# Substitutions in a minibinder against 6-carboxy-5,6,7,8-tetrahydropterin synthase

The target is a bacterial 6-carboxy-5,6,7,8-tetrahydropterin synthase.

Target sequence: MNLQASYTFDAAHRIRGHAGKCAYLHGHTYHLELTVTAEALDGLGMVMDFDDLREVVRKAVLDRWDHATLLAADDPLAPAIVAVQGDAPDRVVRLEGNPTAELLTREAWNAIERALPAHVDLERVAVRETPMCGASLTRTPA

Starting binder: GNHYSLDFILFQLEVYALQIAVARYLIRQLEEDEDDSPEARRRRAEEIAEIEEQLRQFQEMYEEYEEMARQ

Here is the predicted structure of the unmutated complex.
Amino acid sequence: MNLQASYTFDAAHRIRGHAGKCAYLHGHTYHLELTVTAEALDGLGMVMDFDDLREVVRKAVLDRWDHATLLAADDPLAPAIVAVQGDAPDRVVRLEGNPTAELLTREAWNAIERALPAHVDLERVAVRETPMCGASLTRTPA
Amino acid sequence: GNHYSLDFILFQLEVYALQIAVARYLIRQLEEDEDDSPEARRRRAEEIAEIEEQLRQFQEMYEEYEEMARQ
């Protein structure tokens, strides 16, 4: 039995080395979609409570990324932002690579997987930059 | 048009305002570089011109979102 949920956050990012306008800082309303599963339903007939799932996702991903600027860890734009606005740790999120939909999906997968209850498995995560464009990871069957 | 939420429009204004301020800061850093070699001066001038073109584009986008916010 699969349980599905979808969330949104607003974030800015850029893709260093891109030939087009994606090389400049710009914002999206991102959509985070996930599917979780369990071997057995709980005593109420659920995979898990939707409110509990929302709190897992909020703490693991949304609190970090909502209204943030997402940058590669070595992006020289980060110190320029600090020089202009002062030190605000919650404004810049540094990632291990360009903050592409693919990297955000992998980072979200890793963070949510670590935060889920032990009896709940992560089946799929998708991060979409627009309604039409995104990346996804699906659990590979063992 | 008018199909964006006000919260999204205000966020975009914040992003473009930041990018404008950063572009101006980077131009100042390049102008204050003391390497006087002809090659360094040429590279700085080219880099400044590129950032100035970006700055014009950011200002145009800021004005577009500002207009959307008034609607």

All structures and binding changes here are computed predictions, not measurements.

## Glutamine 12 to histidine, valine 15 to tyrosine

What happens when two rings enter the binder's first helix?

The variant ranks far lower than the starting design, which remains the incumbent. Originally, binder Gln12 hydrogen-bonds to the backbone of target Gly27, while Val15 sits against target Ala12, Leu25 and His26. Tyrosine may crowd that spot, but the variant cannot be placed reliably on the target.

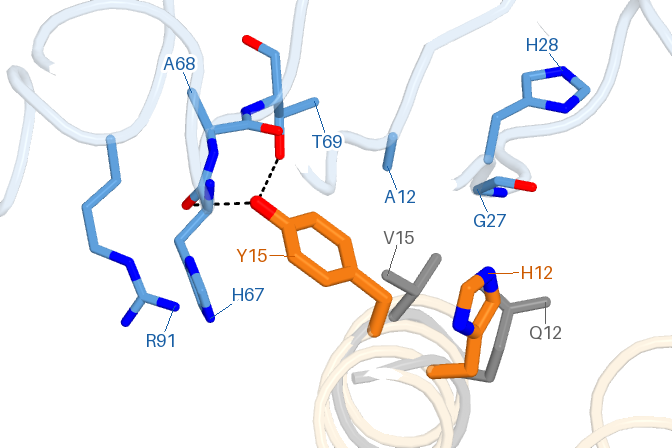
Glutamine 12 to histidine and valine 15 to tyrosine (old side chains gray, new orange), with target Ala12, Gly27 and His28 in blue. These views use one predicted model apiece and draw its polar contacts as dashes; a bond that most other predictions lack is treated as absent in the text.

## Leucine 18 to phenylalanine, glutamate 50 to tyrosine

How does a new aromatic residue on each helix fare?

Predicted binding is greatly reduced. Binder Leu18 rests against target Ile81 and Gln85, whereas Glu50 has no lasting contact. That makes the bulkier residue at 18 the likelier cause, though the new arrangement is uncertain.

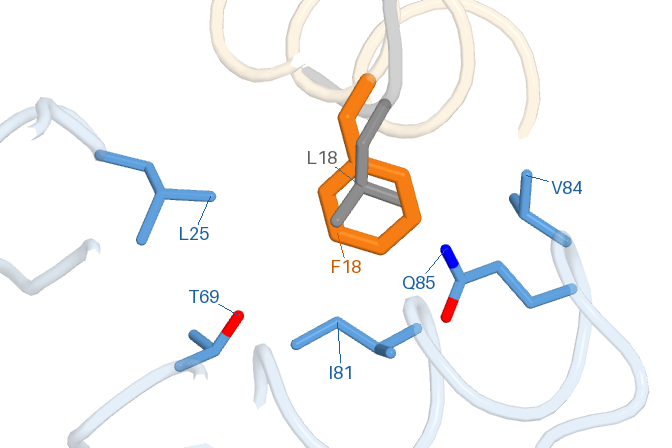
Leucine 18 to phenylalanine, with target Leu25, Ile81 and Gln85.

## Glutamine 19 to methionine, alanine 21 to glutamine

Does it matter where this helix carries an amide?

The rank hardly moves, and neither substitution is kept. Binder Met19 still touches target Leu25 but loses glutamine's hydrogen bond to its backbone, while Gln21 meets target Val84 more fully than alanine does. Gains and losses may cancel.

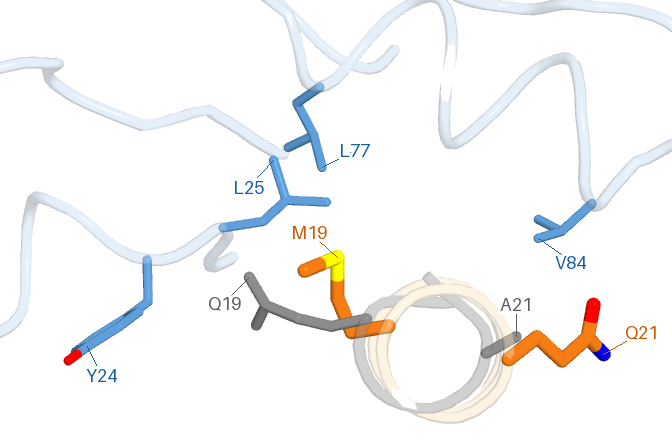
Glutamine 19 to methionine and alanine 21 to glutamine, with target Leu25 and Val84.

## Valine 15 to leucine, leucine 18 to aspartate

What follows from extra bulk beside a new charge?

The predicted effect is negative. No dependable pose emerges, but aspartate plausibly suits nonpolar target Ile81 less than leucine does. Binder Leu15 may also overfill valine's place by target Ala12.

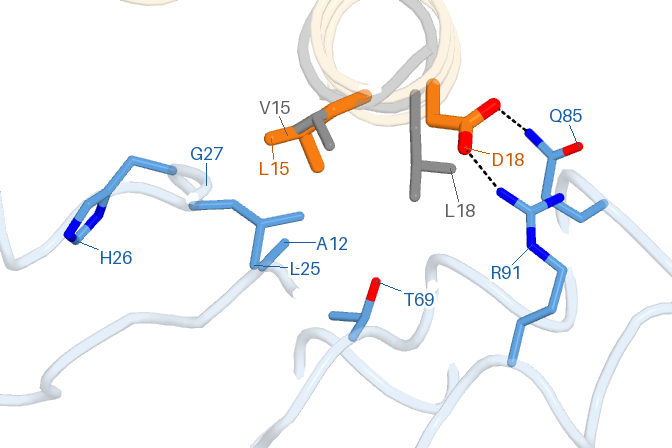
Valine 15 to leucine and leucine 18 to aspartate, with target Ala12, Leu25 and Gln85.

## Phenylalanine 8 to glycine, leucine 26 to methionine

How much do the ends of the first helix matter?

Predicted binding is essentially unchanged, so the incumbent stays. Binder Gly8 gives up the ring's contact with target His28 and only grazes target Asp10, suggesting that the ring is dispensable. Binder Met26, like leucine, merely brushes the target around Ala80.

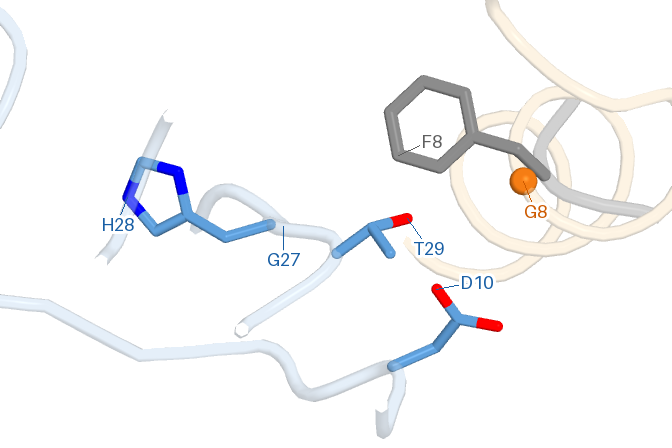
Phenylalanine 8 to glycine, with target Asp10 and His28.

## Glutamine 19 to tryptophan, glutamate 50 to leucine

What if two polar side chains become hydrophobic?

The variant ranks about level and is set aside. Binder Trp19 spreads across target Tyr24, Leu25 and Leu77, perhaps compensating for the lost backbone hydrogen bond. Binder position 50 stays out of steady contact.

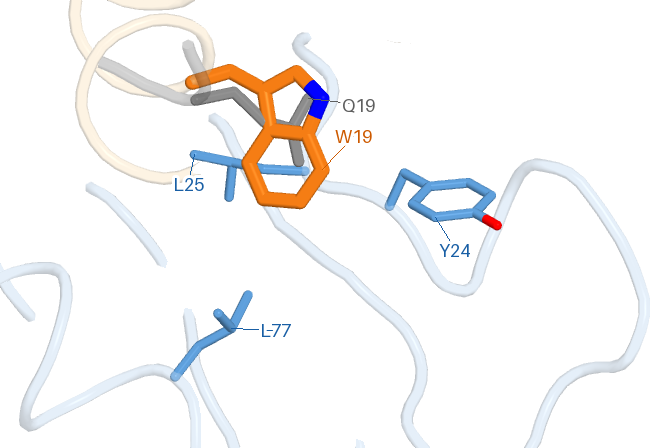
Glutamine 19 to tryptophan, with target Tyr24, Leu25 and Leu77.

## Glutamine 12 to tyrosine, phenylalanine 58 to tyrosine

How does the interface respond to two tyrosines?

They are predicted to impair binding. In the incumbent, Gln12 bonds to the backbone of target Gly27, and Phe58 lies against target Tyr24. A ring may fit poorly at 12, as the histidine variant also suggests, but the new contacts are unresolved.

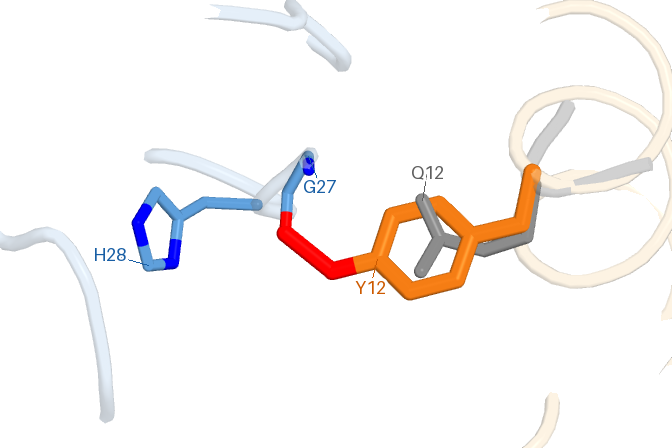
Glutamine 12 to tyrosine, with target Gly27 and His28.

## Leucine 18 to isoleucine, valine 22 to tyrosine

Does side-chain shape matter opposite the target's helix?

This variant ranks far worse. Binder Leu18 and Val22 share target Ile81, and Val22 also meets target Ala80 and Val84. Altered branching or a large ring could disrupt that fit; without a trustworthy pose, this remains inference.

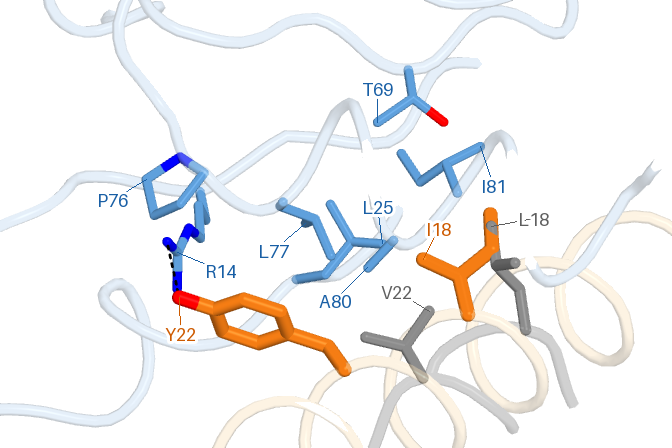
Leucine 18 to isoleucine and valine 22 to tyrosine, with target Leu77, Ala80 and Ile81.

## Glutamine 19 to asparagine, glutamate 60 to alanine

What comes of shortening an amide and removing a charge?

The variant ranks higher and becomes the incumbent. Binder Asn19 keeps the hydrogen bond to the backbone of target Leu25, with less packing. The shorter side chain may have less flexibility to lose on binding. Binder position 60 has no stable contact either way, though an indirect contribution is possible.

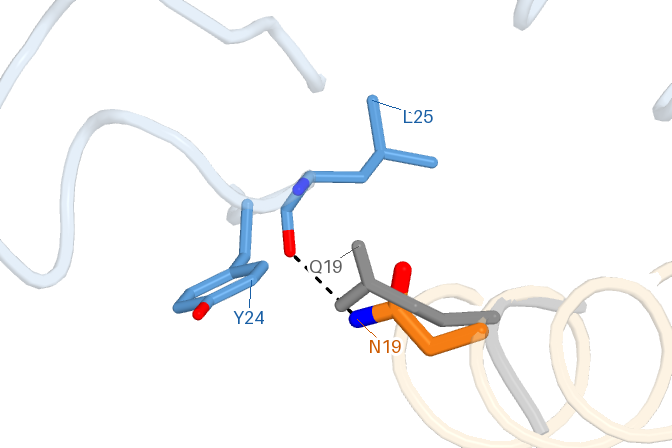
Glutamine 19 to asparagine, with target Tyr24 and Leu25.

## Phenylalanine 11 to aspartate, phenylalanine 58 to isoleucine

What does replacing two interface rings do?

Predicted binding is reduced. Binder Phe11 covers target Asp10, Ala11, Ala12 and His67; aspartate holds none of these and may be repelled by target Asp10. Binder Ile58 still reaches target Tyr24, but binder Gln54 loses a hydrogen bond to it.

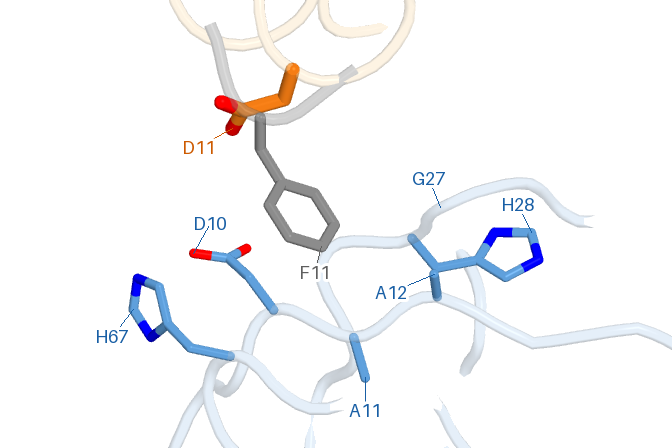
Phenylalanine 11 to aspartate, with target Asp10, Ala12 and His67.

## Tyrosine 16 to leucine, asparagine 19 to leucine

How do leucines fare in place of two hydrogen-bonding side chains?

The predicted effect is strongly negative. Binder Leu19 touches target Leu25 without the backbone bond, Leu16 loses tyrosine's faint contact with target His26, and binder Gln12, Val15 and Leu18 shed some packing. Earlier variants tolerate losing that bond, so the wider loosening may matter more.

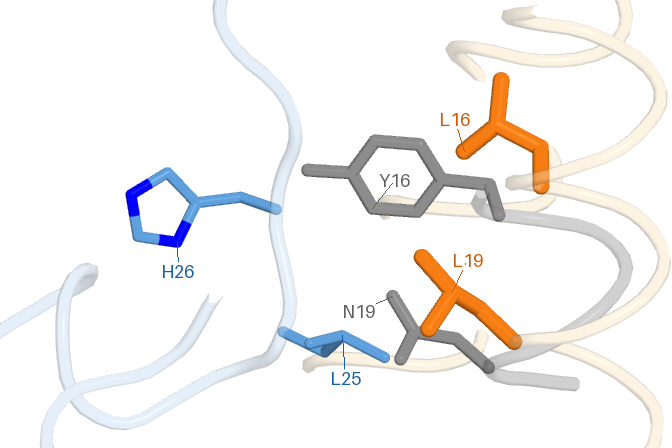
Tyrosine 16 to leucine and asparagine 19 to leucine, with target Leu25 and His26.

## Phenylalanine 11 to isoleucine, leucine 18 to arginine

What if one hydrophobic residue shrinks and another becomes charged?

The result ranks much lower. Binder Arg18 retains leucine's partners and adds a hydrogen bond to target Thr69, but Ile11 keeps only target Asp10, and Phe8 leaves target His28. Lost ring packing, or charge in a largely nonpolar spot, probably outweighs the new bond.

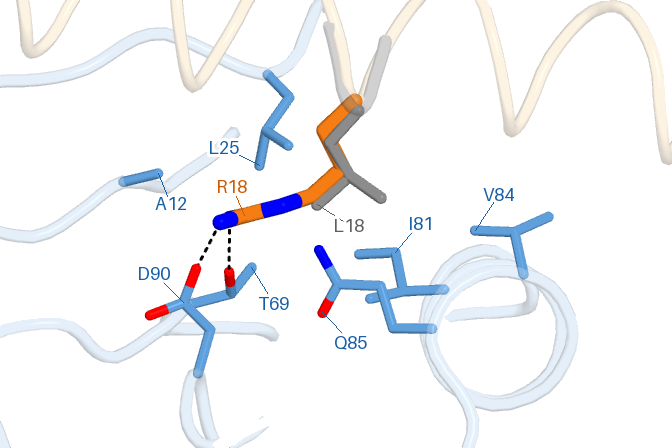
Leucine 18 to arginine, with target Leu25, Thr69 and Ile81.

## Glutamate 34 to proline, aspartate 36 to asparagine

Does the binder's connecting loop influence the ranking?

The predicted effect is neutral, and the incumbent stands. Neither position engages the target steadily, before or after the acids are replaced.

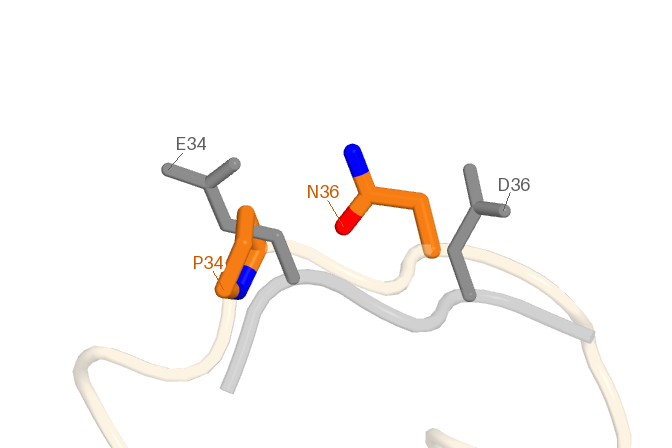
Glutamate 34 to proline and aspartate 36 to asparagine, with no target residue nearby.

## Histidine 3 to glycine, glutamate 64 to alanine

What about trimming side chains near the binder's ends?

The ranking is much the same, and both substitutions are dropped. These positions lie outside the interface, and a new contact between binder Phe11 and target Gly27 brings no evident benefit.

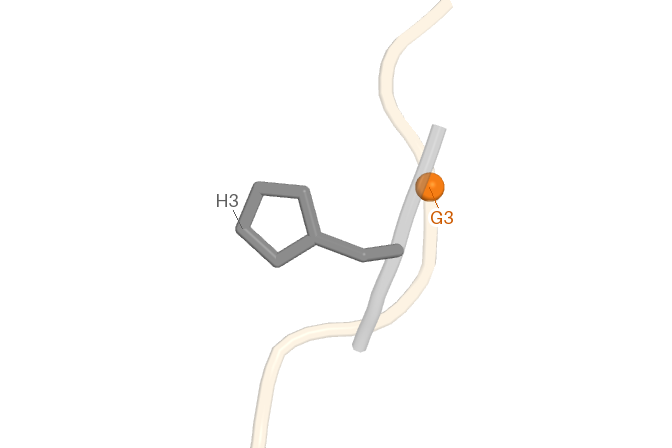
Histidine 3 to glycine, with no target residue nearby.

## Leucine 18 to phenylalanine, alanine 21 to leucine

How do larger hydrophobic residues fare against the target's helix?

They are predicted to impair binding severely. The incumbent's Leu18 nestles among target Leu25, Ile81 and Gln85, with its Ala21 against target Val84. Both Phe18 variants lack a reliable pose, hinting at crowding, although neither isolates that substitution.

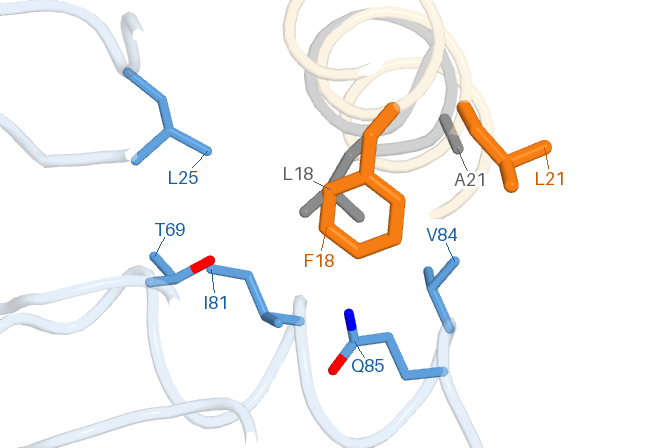
Leucine 18 to phenylalanine and alanine 21 to leucine, with target Ile81, Val84 and Gln85.

## Aspartate 7 to asparagine, phenylalanine 8 to leucine

What happens when neighbors lose a charge and a ring?

Predicted binding is improved, and both substitutions carry forward. Binder Leu8 keeps the contact with target His28, while Phe11 takes over target Gly27. Binder position 7 has no steady partner, and Gln54 loses its hydrogen bond to target Tyr24, so contacts explain little. Reduced repulsion from target Asp10 is one possibility.

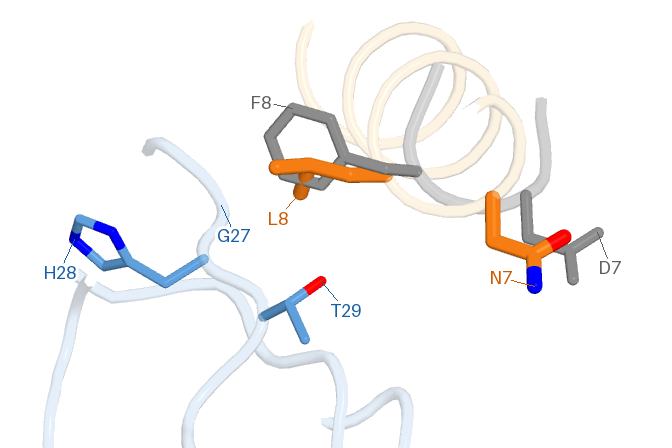
Aspartate 7 to asparagine and phenylalanine 8 to leucine, with target Gly27 and His28.

## Asparagine 19 to aspartate, leucine 26 to methionine

How does an acid compare with its matching amide?

The variant ranks worse. Binder Asp19 touches target Leu25 but cannot donate asparagine's hydrogen bond, and Met26 loses a slight contact with target Ala80. Since Met26 appears in an earlier neutral variant, an unpaired charge at 19 seems the likelier cause.

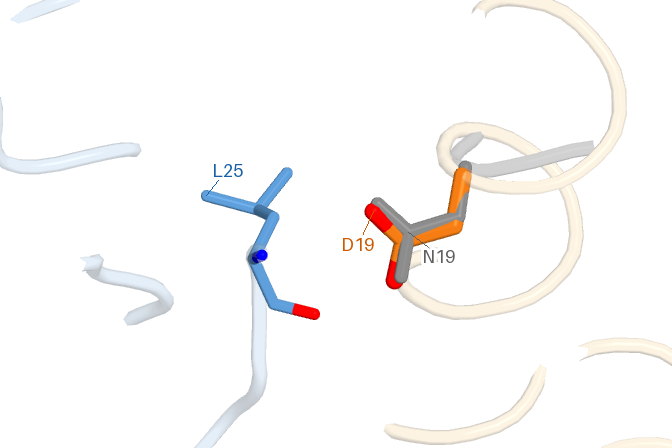
Asparagine 19 to aspartate, with target Leu25.

## Asparagine 7 to arginine, alanine 21 to valine

What do a positive charge and a small branched side chain bring?

The variant ranks better and replaces the incumbent. Unlike asparagine, binder Arg7 reaches the target's strand, forming a salt bridge with its Asp10 and a hydrogen bond to its Thr8. Binder Val21 settles onto target Val84, which alanine only skims, and Leu26 meets target Ala80, while Val22 releases both. Either substitution could account for the gain.

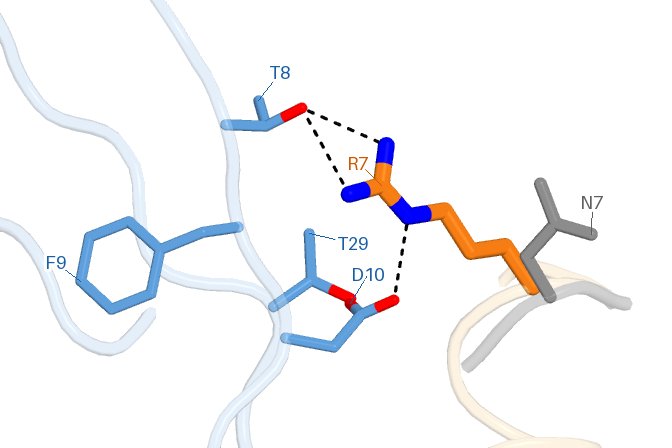
Asparagine 7 to arginine, with target Thr8 and Asp10.

## What does this target want from a binder?

The best design overall ranks far higher than the start and carries Arg7, Leu8, Asn19, Val21 and Ala60.

Final binder: GNHYSLRLILFQLEVYALNIVVARYLIRQLEEDEDDSPEARRRRAEEIAEIEEQLRQFQAMYEEYEEMARQ

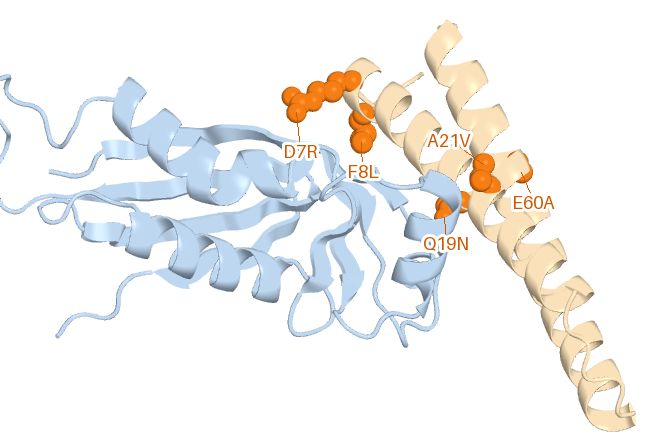
The final complex, with the target pale blue, the binder pale orange and substituted side chains as orange spheres.

The predictions favor a first helix with a closely fitted hydrophobic face: aromatic Phe11 over target Ala12 and His67, compact Val15 by target Leu25, and Leu18 against target Ile81. Small binder residues Val21 and Val22, with Tyr25 and Leu26, cover the target's helix. On the binder's second helix, Gln54 and Phe58 meet target Tyr24.

Around that face, they favor amides at binder positions 12 and 19 that bond to the target's backbone, and arginine at 7 opposite target Asp10. Binder position 8 appears tolerant.

They disfavor variants with rings at binder positions 12, 18 or 22, extra bulk at 15, charge at 18, an acid at 19, or no ring at 11. Because the substitutions come in pairs, each single-position preference is an inference.